Interviewer: The target is a DUF1822 family protein from Cyanophyceae.

Target sequence: MATKQISLNTEQMPDFQQWKAANDSDFSLWDYLAGVANLEIALAFTKLLLPDFREHEGGIFLKEAFNLSIYEQWKNQLGNQLTEIEKVMNHQHLDDLLPGVENVGIENLFYLGQTMAQLWQSRLKFLYPQRNFQVLCYRETDTVVITFYQLELE

Starting minibinder sequence: SYKDYVSEKEFKAAAKNVAELVKNGIEELMIFSSDGLPLYMDLSELDANDPEGIEAFVNSFIVEAAEQ

Designer: All structures and outcomes here are computed predictions of the binding interface, not measurements.

Interviewer: The first trial is M30R. What does the binder's methionine touch?

Designer: It rests against target Phe110 and Gln114, and its backbone pairs with Cys137. With arginine, predicted affinity is far lower, so the starting design remains the baseline. The variant cannot be placed reliably on the target. A charged side chain probably fits poorly in this partly nonpolar spot.

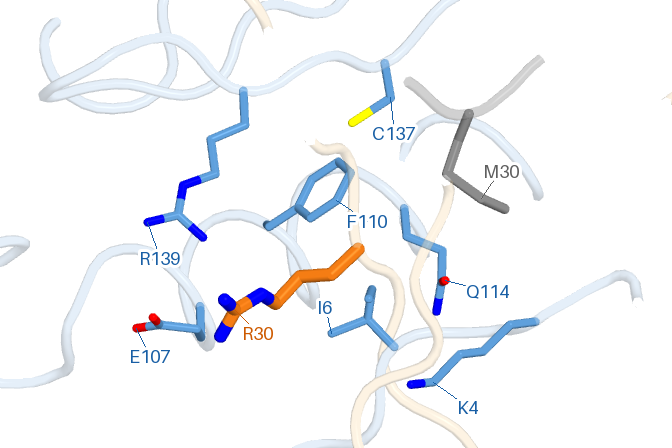
M30R laid onto the earlier pose near target Phe110, Gln114 and Cys137, with the old side chain gray, the new one orange and target residues blue. Only one of the repeated predictions is pictured each time, with dashes for its possible hydrogen bonds; a bond that most other predictions lack is treated as absent in the text.

Interviewer: What about L39Q, in the binder's second strand?

Designer: Leu39 has no steady target contact. The predicted effect is positive, and this becomes the baseline. Gln39 only grazes target Ala2, while binder Glu27 gains a salt bridge to target Arg139 and a hydrogen bond to Thr141. Other contacts are lost, and the cause of the gain is unclear.

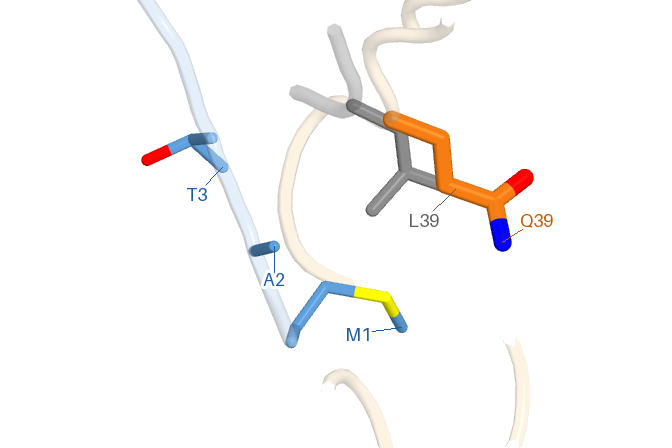
L39Q with target Met1, Ala2 and Thr3.

Interviewer: How does L29K/L37K/Y40Q fare?

Designer: Binder Leu29 lies against target Leu136 and Tyr138, Leu37 brushes target Thr3, and Tyr40 leans on target Lys4. The combination is predicted to destabilize the complex and is dropped. Lys29 keeps the same neighbours, Lys37 has no steady partner, and Gln40 meets Thr3. Binder Glu28 also loses its salt bridge to target Arg139. Charge beside a hydrophobic patch may hurt, but the mutations cannot be judged separately.

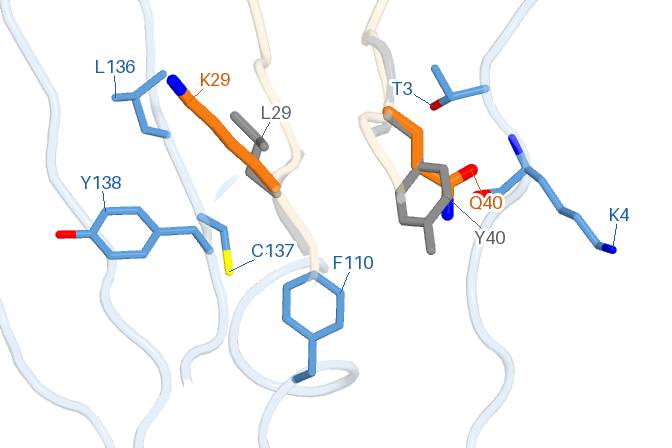
L29K and Y40Q with target Thr3, Lys4, Leu136 and Tyr138.

Interviewer: And L29A alone, shortening the leucine that meets target Leu136 and Tyr138?

Designer: Predicted affinity is lower, so the baseline stands. Ala29 still reaches Tyr138 but not Leu136, and that lost hydrophobic contact is the likely cost.

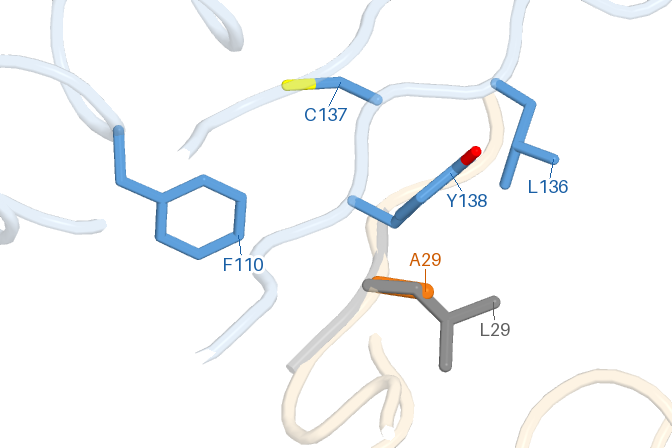
L29A with target Leu136, Cys137 and Tyr138.

Interviewer: What does A65Q do in the binder's second helix?

Designer: Ala65 just reaches target Met1. Predicted affinity is about the same, and the mutation is not kept. Gln65 finds no steady partner, which suggests a peripheral position.

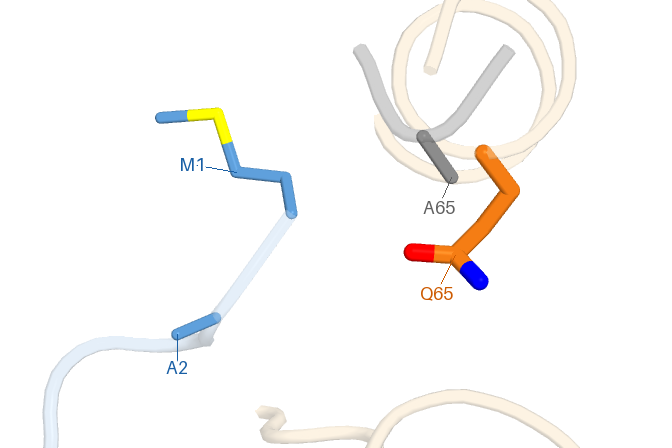
A65Q with target Met1 and Ala2.

Interviewer: Next is M30Y/I31W/S34L. What do those residues contact in the baseline?

Designer: Met30 meets target Gln114 and pairs with the Cys137 backbone, and Ile31 sits against target Gln134 and Leu136. Ser34, in a loop, touches target Asn132 and hydrogen-bonds with Lys125 and the Phe133 backbone. The predicted effect is negative, so none is kept. Tyr30 adds packing against target Phe110 and Cys137, and Trp31 retains its neighbours, but Leu34 loses the serine's bonds and only skims target Gln121. Those losses, along with binder Glu27's bonds to target Arg139 and Thr141, may outweigh the added packing, though no mutation is isolated.

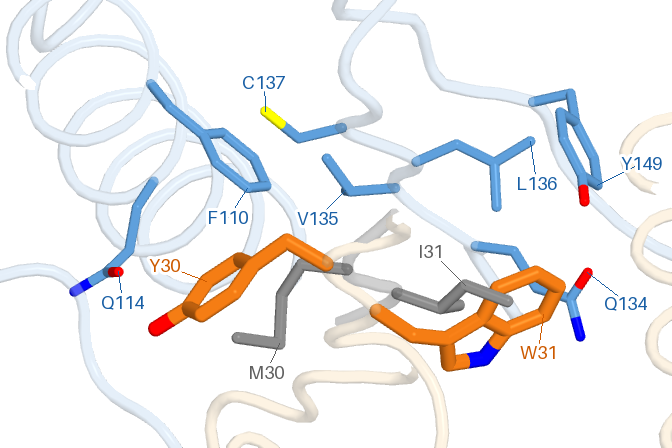
M30Y and I31W with target Phe110, Gln114, Gln134 and Leu136.

Interviewer: What happens with E28H, in the binder's first strand?

Designer: Glu28 contacts target Phe110 and forms a salt bridge and a backbone bond with Arg139, but sits near the like charge of target Glu107. The predicted effect is neutral, and glutamate stays. His28 preserves the packing and backbone bond, while the salt bridges from binder positions 27 and 28 disappear. Reduced repulsion may offset the lost attraction.

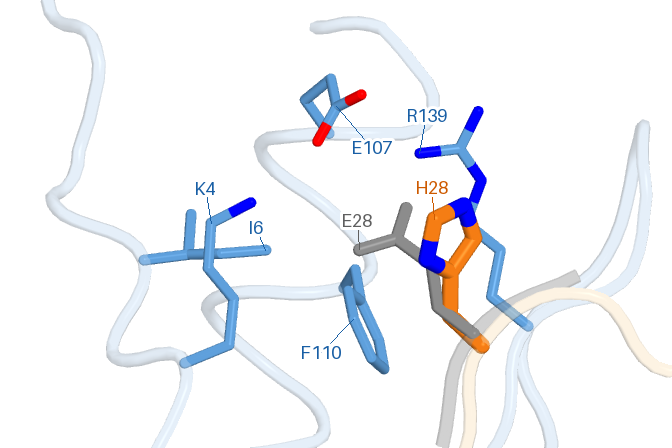
E28H with target Glu107, Phe110 and Arg139.

Interviewer: And A14I/L29A/F32V?

Designer: Ala14, in the binder's first helix, has no steady contact, and Leu29 covers target Leu136 and Tyr138. Phe32 lies against Ala117, Gln118 and Gln121 on a target helix, with its backbone paired to Val135. Predicted affinity is higher, and all three mutations enter the baseline. Ile14 grazes target Gln134, Ala29 loses Leu136, and Val32 keeps its contacts while adding a backbone hydrogen bond to Gln121. Binder Lys16 gains a salt bridge to target Glu84, although binder Glu27 loses its bonds. Since L29A alone is unfavorable, the benefit probably involves one or both of the other mutations.

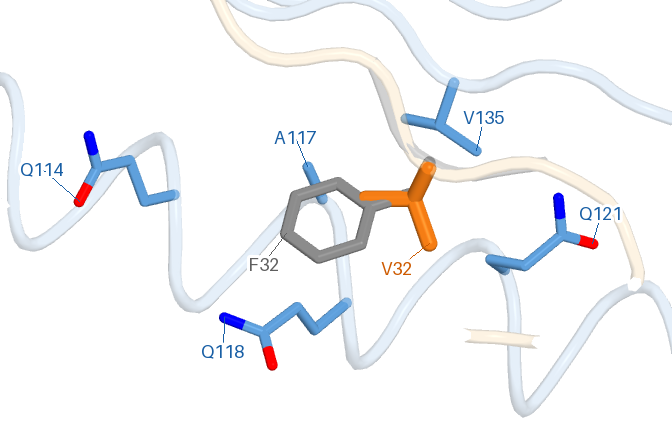
F32V with target Ala117, Gln118, Gln121 and Val135.

Interviewer: What about F61V, in the binder's second helix?

Designer: Phe61 makes only glancing contact with target Met1. Valine is predicted to stabilize the complex and is carried forward. It has no steady target contact itself. Elsewhere, binder Glu10 gains a backbone hydrogen bond to target Gln134, and binder Ser34 trades some hydrogen bonding for packing against target Asn132. The effect may be indirect, as the contacts offer no clear explanation.

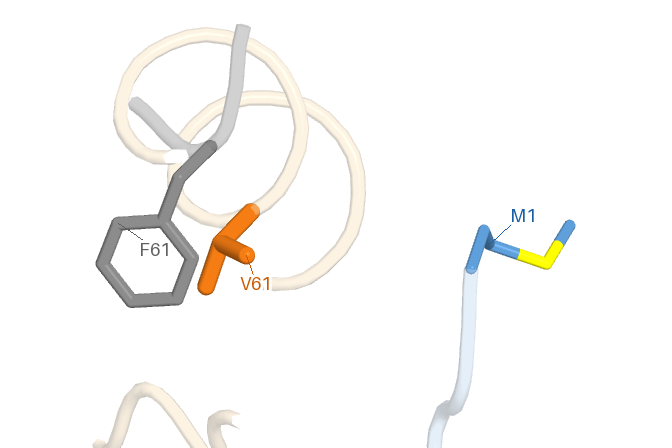
F61V with target Met1.

Interviewer: How does L21Q turn out?

Designer: Leu21, in the binder's first helix, rests on target Tyr138. The predicted effect is strongly negative, so leucine stays. Gln21 still reaches the tyrosine, so mere contact seems insufficient. A polar amide probably pays a price for leaving water where leucine provides hydrophobic cover for the ring.

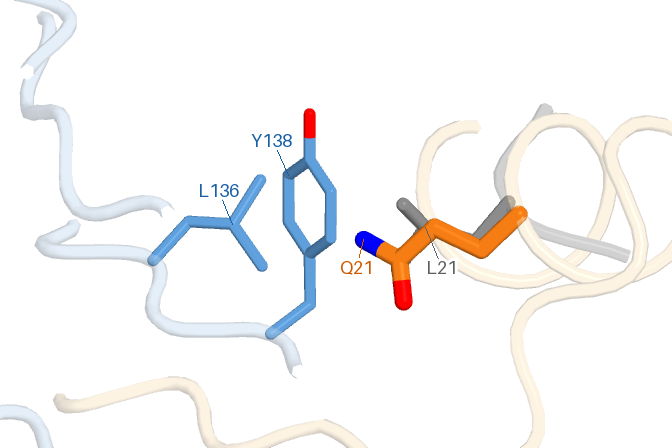
L21Q with target Leu136 and Tyr138.

Interviewer: And E10Q, in the same helix?

Designer: Glu10 lies against target Leu151 and has that backbone hydrogen bond to Gln134. Predicted affinity is lower with glutamine, which is set aside. Gln10 keeps Leu151 but loses the bond. Either that loss or the missing charge could be responsible.

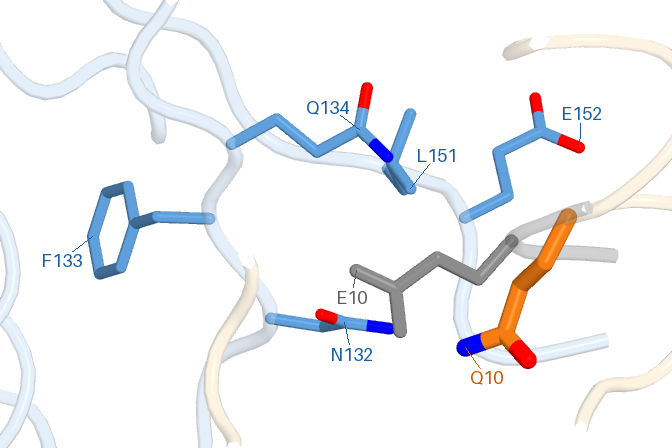
E10Q with target Asn132, Gln134 and Leu151.

Interviewer: What does G36L do in the binder's second strand?

Designer: Gly36 lightly touches target Gln121. Leucine is predicted to destabilize the complex and is not kept. It finds no steady partner, and although binder Asp35 gains a salt bridge to target Lys125, binder Glu10 and Ser33 lose backbone hydrogen bonds. Glycine may allow a backbone shape just after the loop that leucine disfavors.

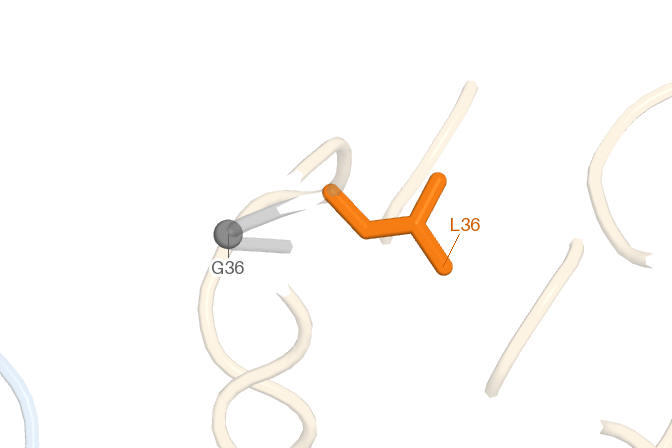
G36L with the old binder laid onto the new pose and no target residue close enough to draw.

Interviewer: What about E64D?

Designer: Glu64, in the binder's second helix, skims target Met1 and Thr3. Predicted affinity is essentially unchanged, as is the baseline. Asp64 brushes Met1 and Ala2, apparently exchanging one marginal contact for another while keeping the charge.

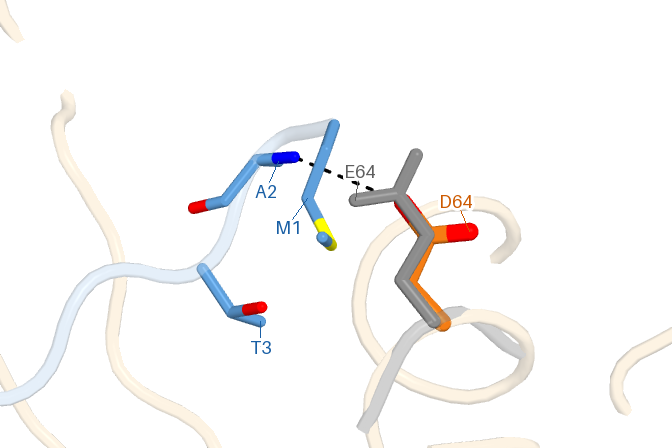
E64D with target Met1, Ala2 and Thr3.

Interviewer: And S33F, in the binder's first strand?

Designer: Ser33 hydrogen-bonds to target Gln121 through its backbone. The predicted effect is neutral, so serine remains. Phe33 makes the same bond, which plausibly explains why such a different side chain is tolerated.

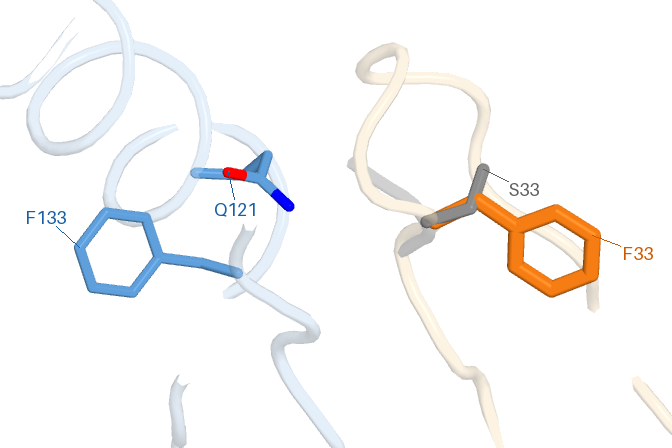
S33F with target Gln121 and Phe133.

Interviewer: V32F restores the starting residue. How does it compare?

Designer: Val32 sits against target Ala117, Gln118 and Gln121, with backbone bonds to Gln121 and Val135. Phenylalanine gives lower predicted affinity, so valine stays. The ring has the same neighbours, but this position loses its Gln121 bond. Binder Ile31 also loses target Gln134, and binder Pro38 loses target Gln118. This supports a role for valine in the earlier triple mutation.

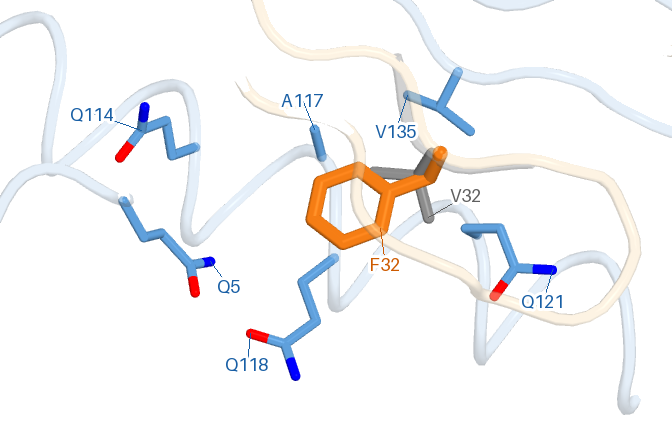
V32F with target Ala117, Gln118, Gln121 and Val135.

Interviewer: And V32Y, replacing the same valine against that target helix?

Designer: The predicted effect is negative, and the baseline holds. Tyr32 keeps and loses the same contacts as phenylalanine. Both rings may be too bulky to let the neighbouring binder residues settle against the target.

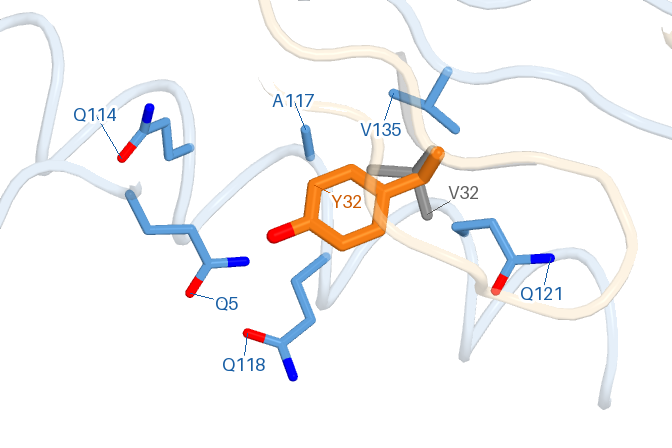
V32Y with target Ala117, Gln118, Gln121 and Val135.

Interviewer: What happens with I31G?

Designer: Binder Ile31 lies across Gln134 and Leu136 on the target's strand. Glycine is predicted to destabilize the complex greatly and is rejected. No reliable bound arrangement emerges. Removing the side chain probably costs both hydrophobic packing and the strand preference of a beta-branched residue.

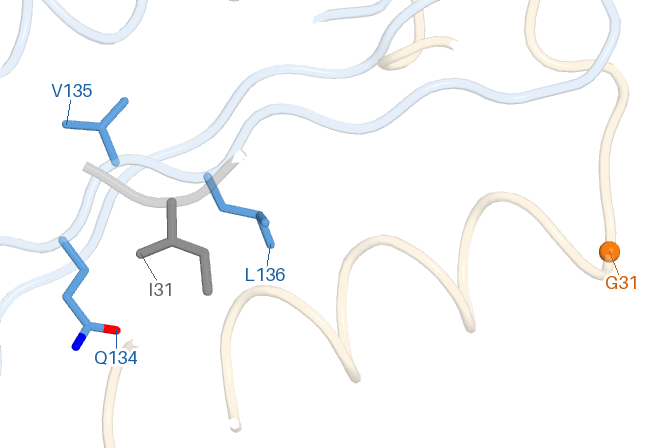
I31G laid onto the earlier pose, with target Gln134, Val135 and Leu136.

Interviewer: What about Q39L, returning that position to leucine?

Designer: Gln39 has no steady target contact in this baseline. Predicted affinity is higher, and leucine is adopted. It has no steady contact either, and binder Glu28 loses some packing against target Arg139, so the contacts do not explain the gain. The opposite mutation is favorable in the starting design, suggesting that the preference depends on the surrounding sequence.

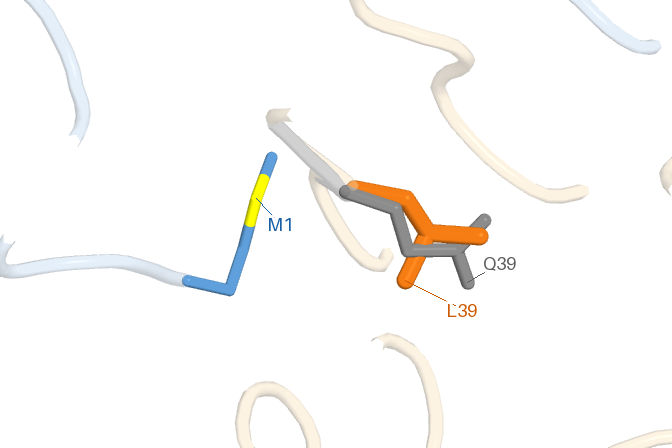
Q39L with target Met1.

Interviewer: Which design is best overall?

Designer: The one carrying A14I/L29A/F32V/F61V. Its predicted affinity is far higher than the starting design's, and its interface is modelled with confidence.

Final sequence: SYKDYVSEKEFKAIAKNVAELVKNGIEEAMIVSSDGLPLYMDLSELDANDPEGIEAFVNSVIVEAAEQ

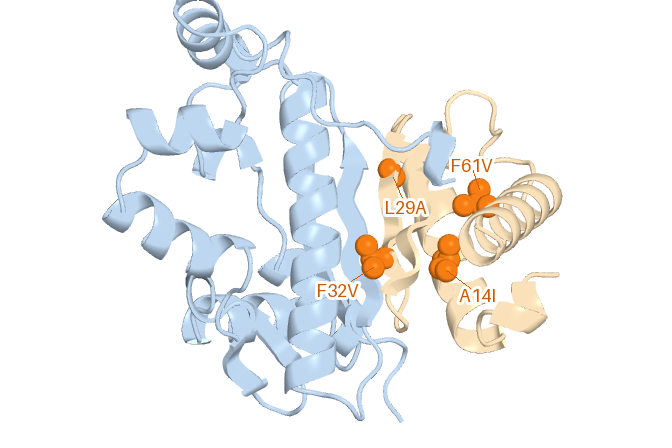
The whole final complex, with the target pale blue, the binder pale orange and side chains that differ from the start as orange spheres.

Interviewer: What does this target want from a binder?

Designer: The predictions favor a binder strand that pairs its backbone at positions 28, 30 and 32 with target Arg139, Cys137 and Val135, continuing through loop residue Ser34 to target Phe133. Along that strand they favor methionine at 30, isoleucine at 31 and a compact valine at 32. The best design has alanine at 29, although leucine does better in the only direct comparison.

On the binder's first helix, they favor hydrophobic Leu21 against target Tyr138 and glutamate at 10, near target Gln134 and Leu151. Binder Lys16 and Glu20 form modelled salt bridges with target Glu84 and Lys87, and binder Asn17 hydrogen-bonds to target Lys87 and Tyr149, though no trial varies them. Away from the main contacts, valine is preferred to phenylalanine at binder position 61, the choice at 39 seems to depend on context, and 28, 33, 64 and 65 tolerate the substitutions tried.

The predictions argue most strongly against arginine at binder position 30, glycine at 31 and glutamine at 21. They also disfavor aromatic rings at 32, leucine in place of Gly36 and glutamine in place of Glu10.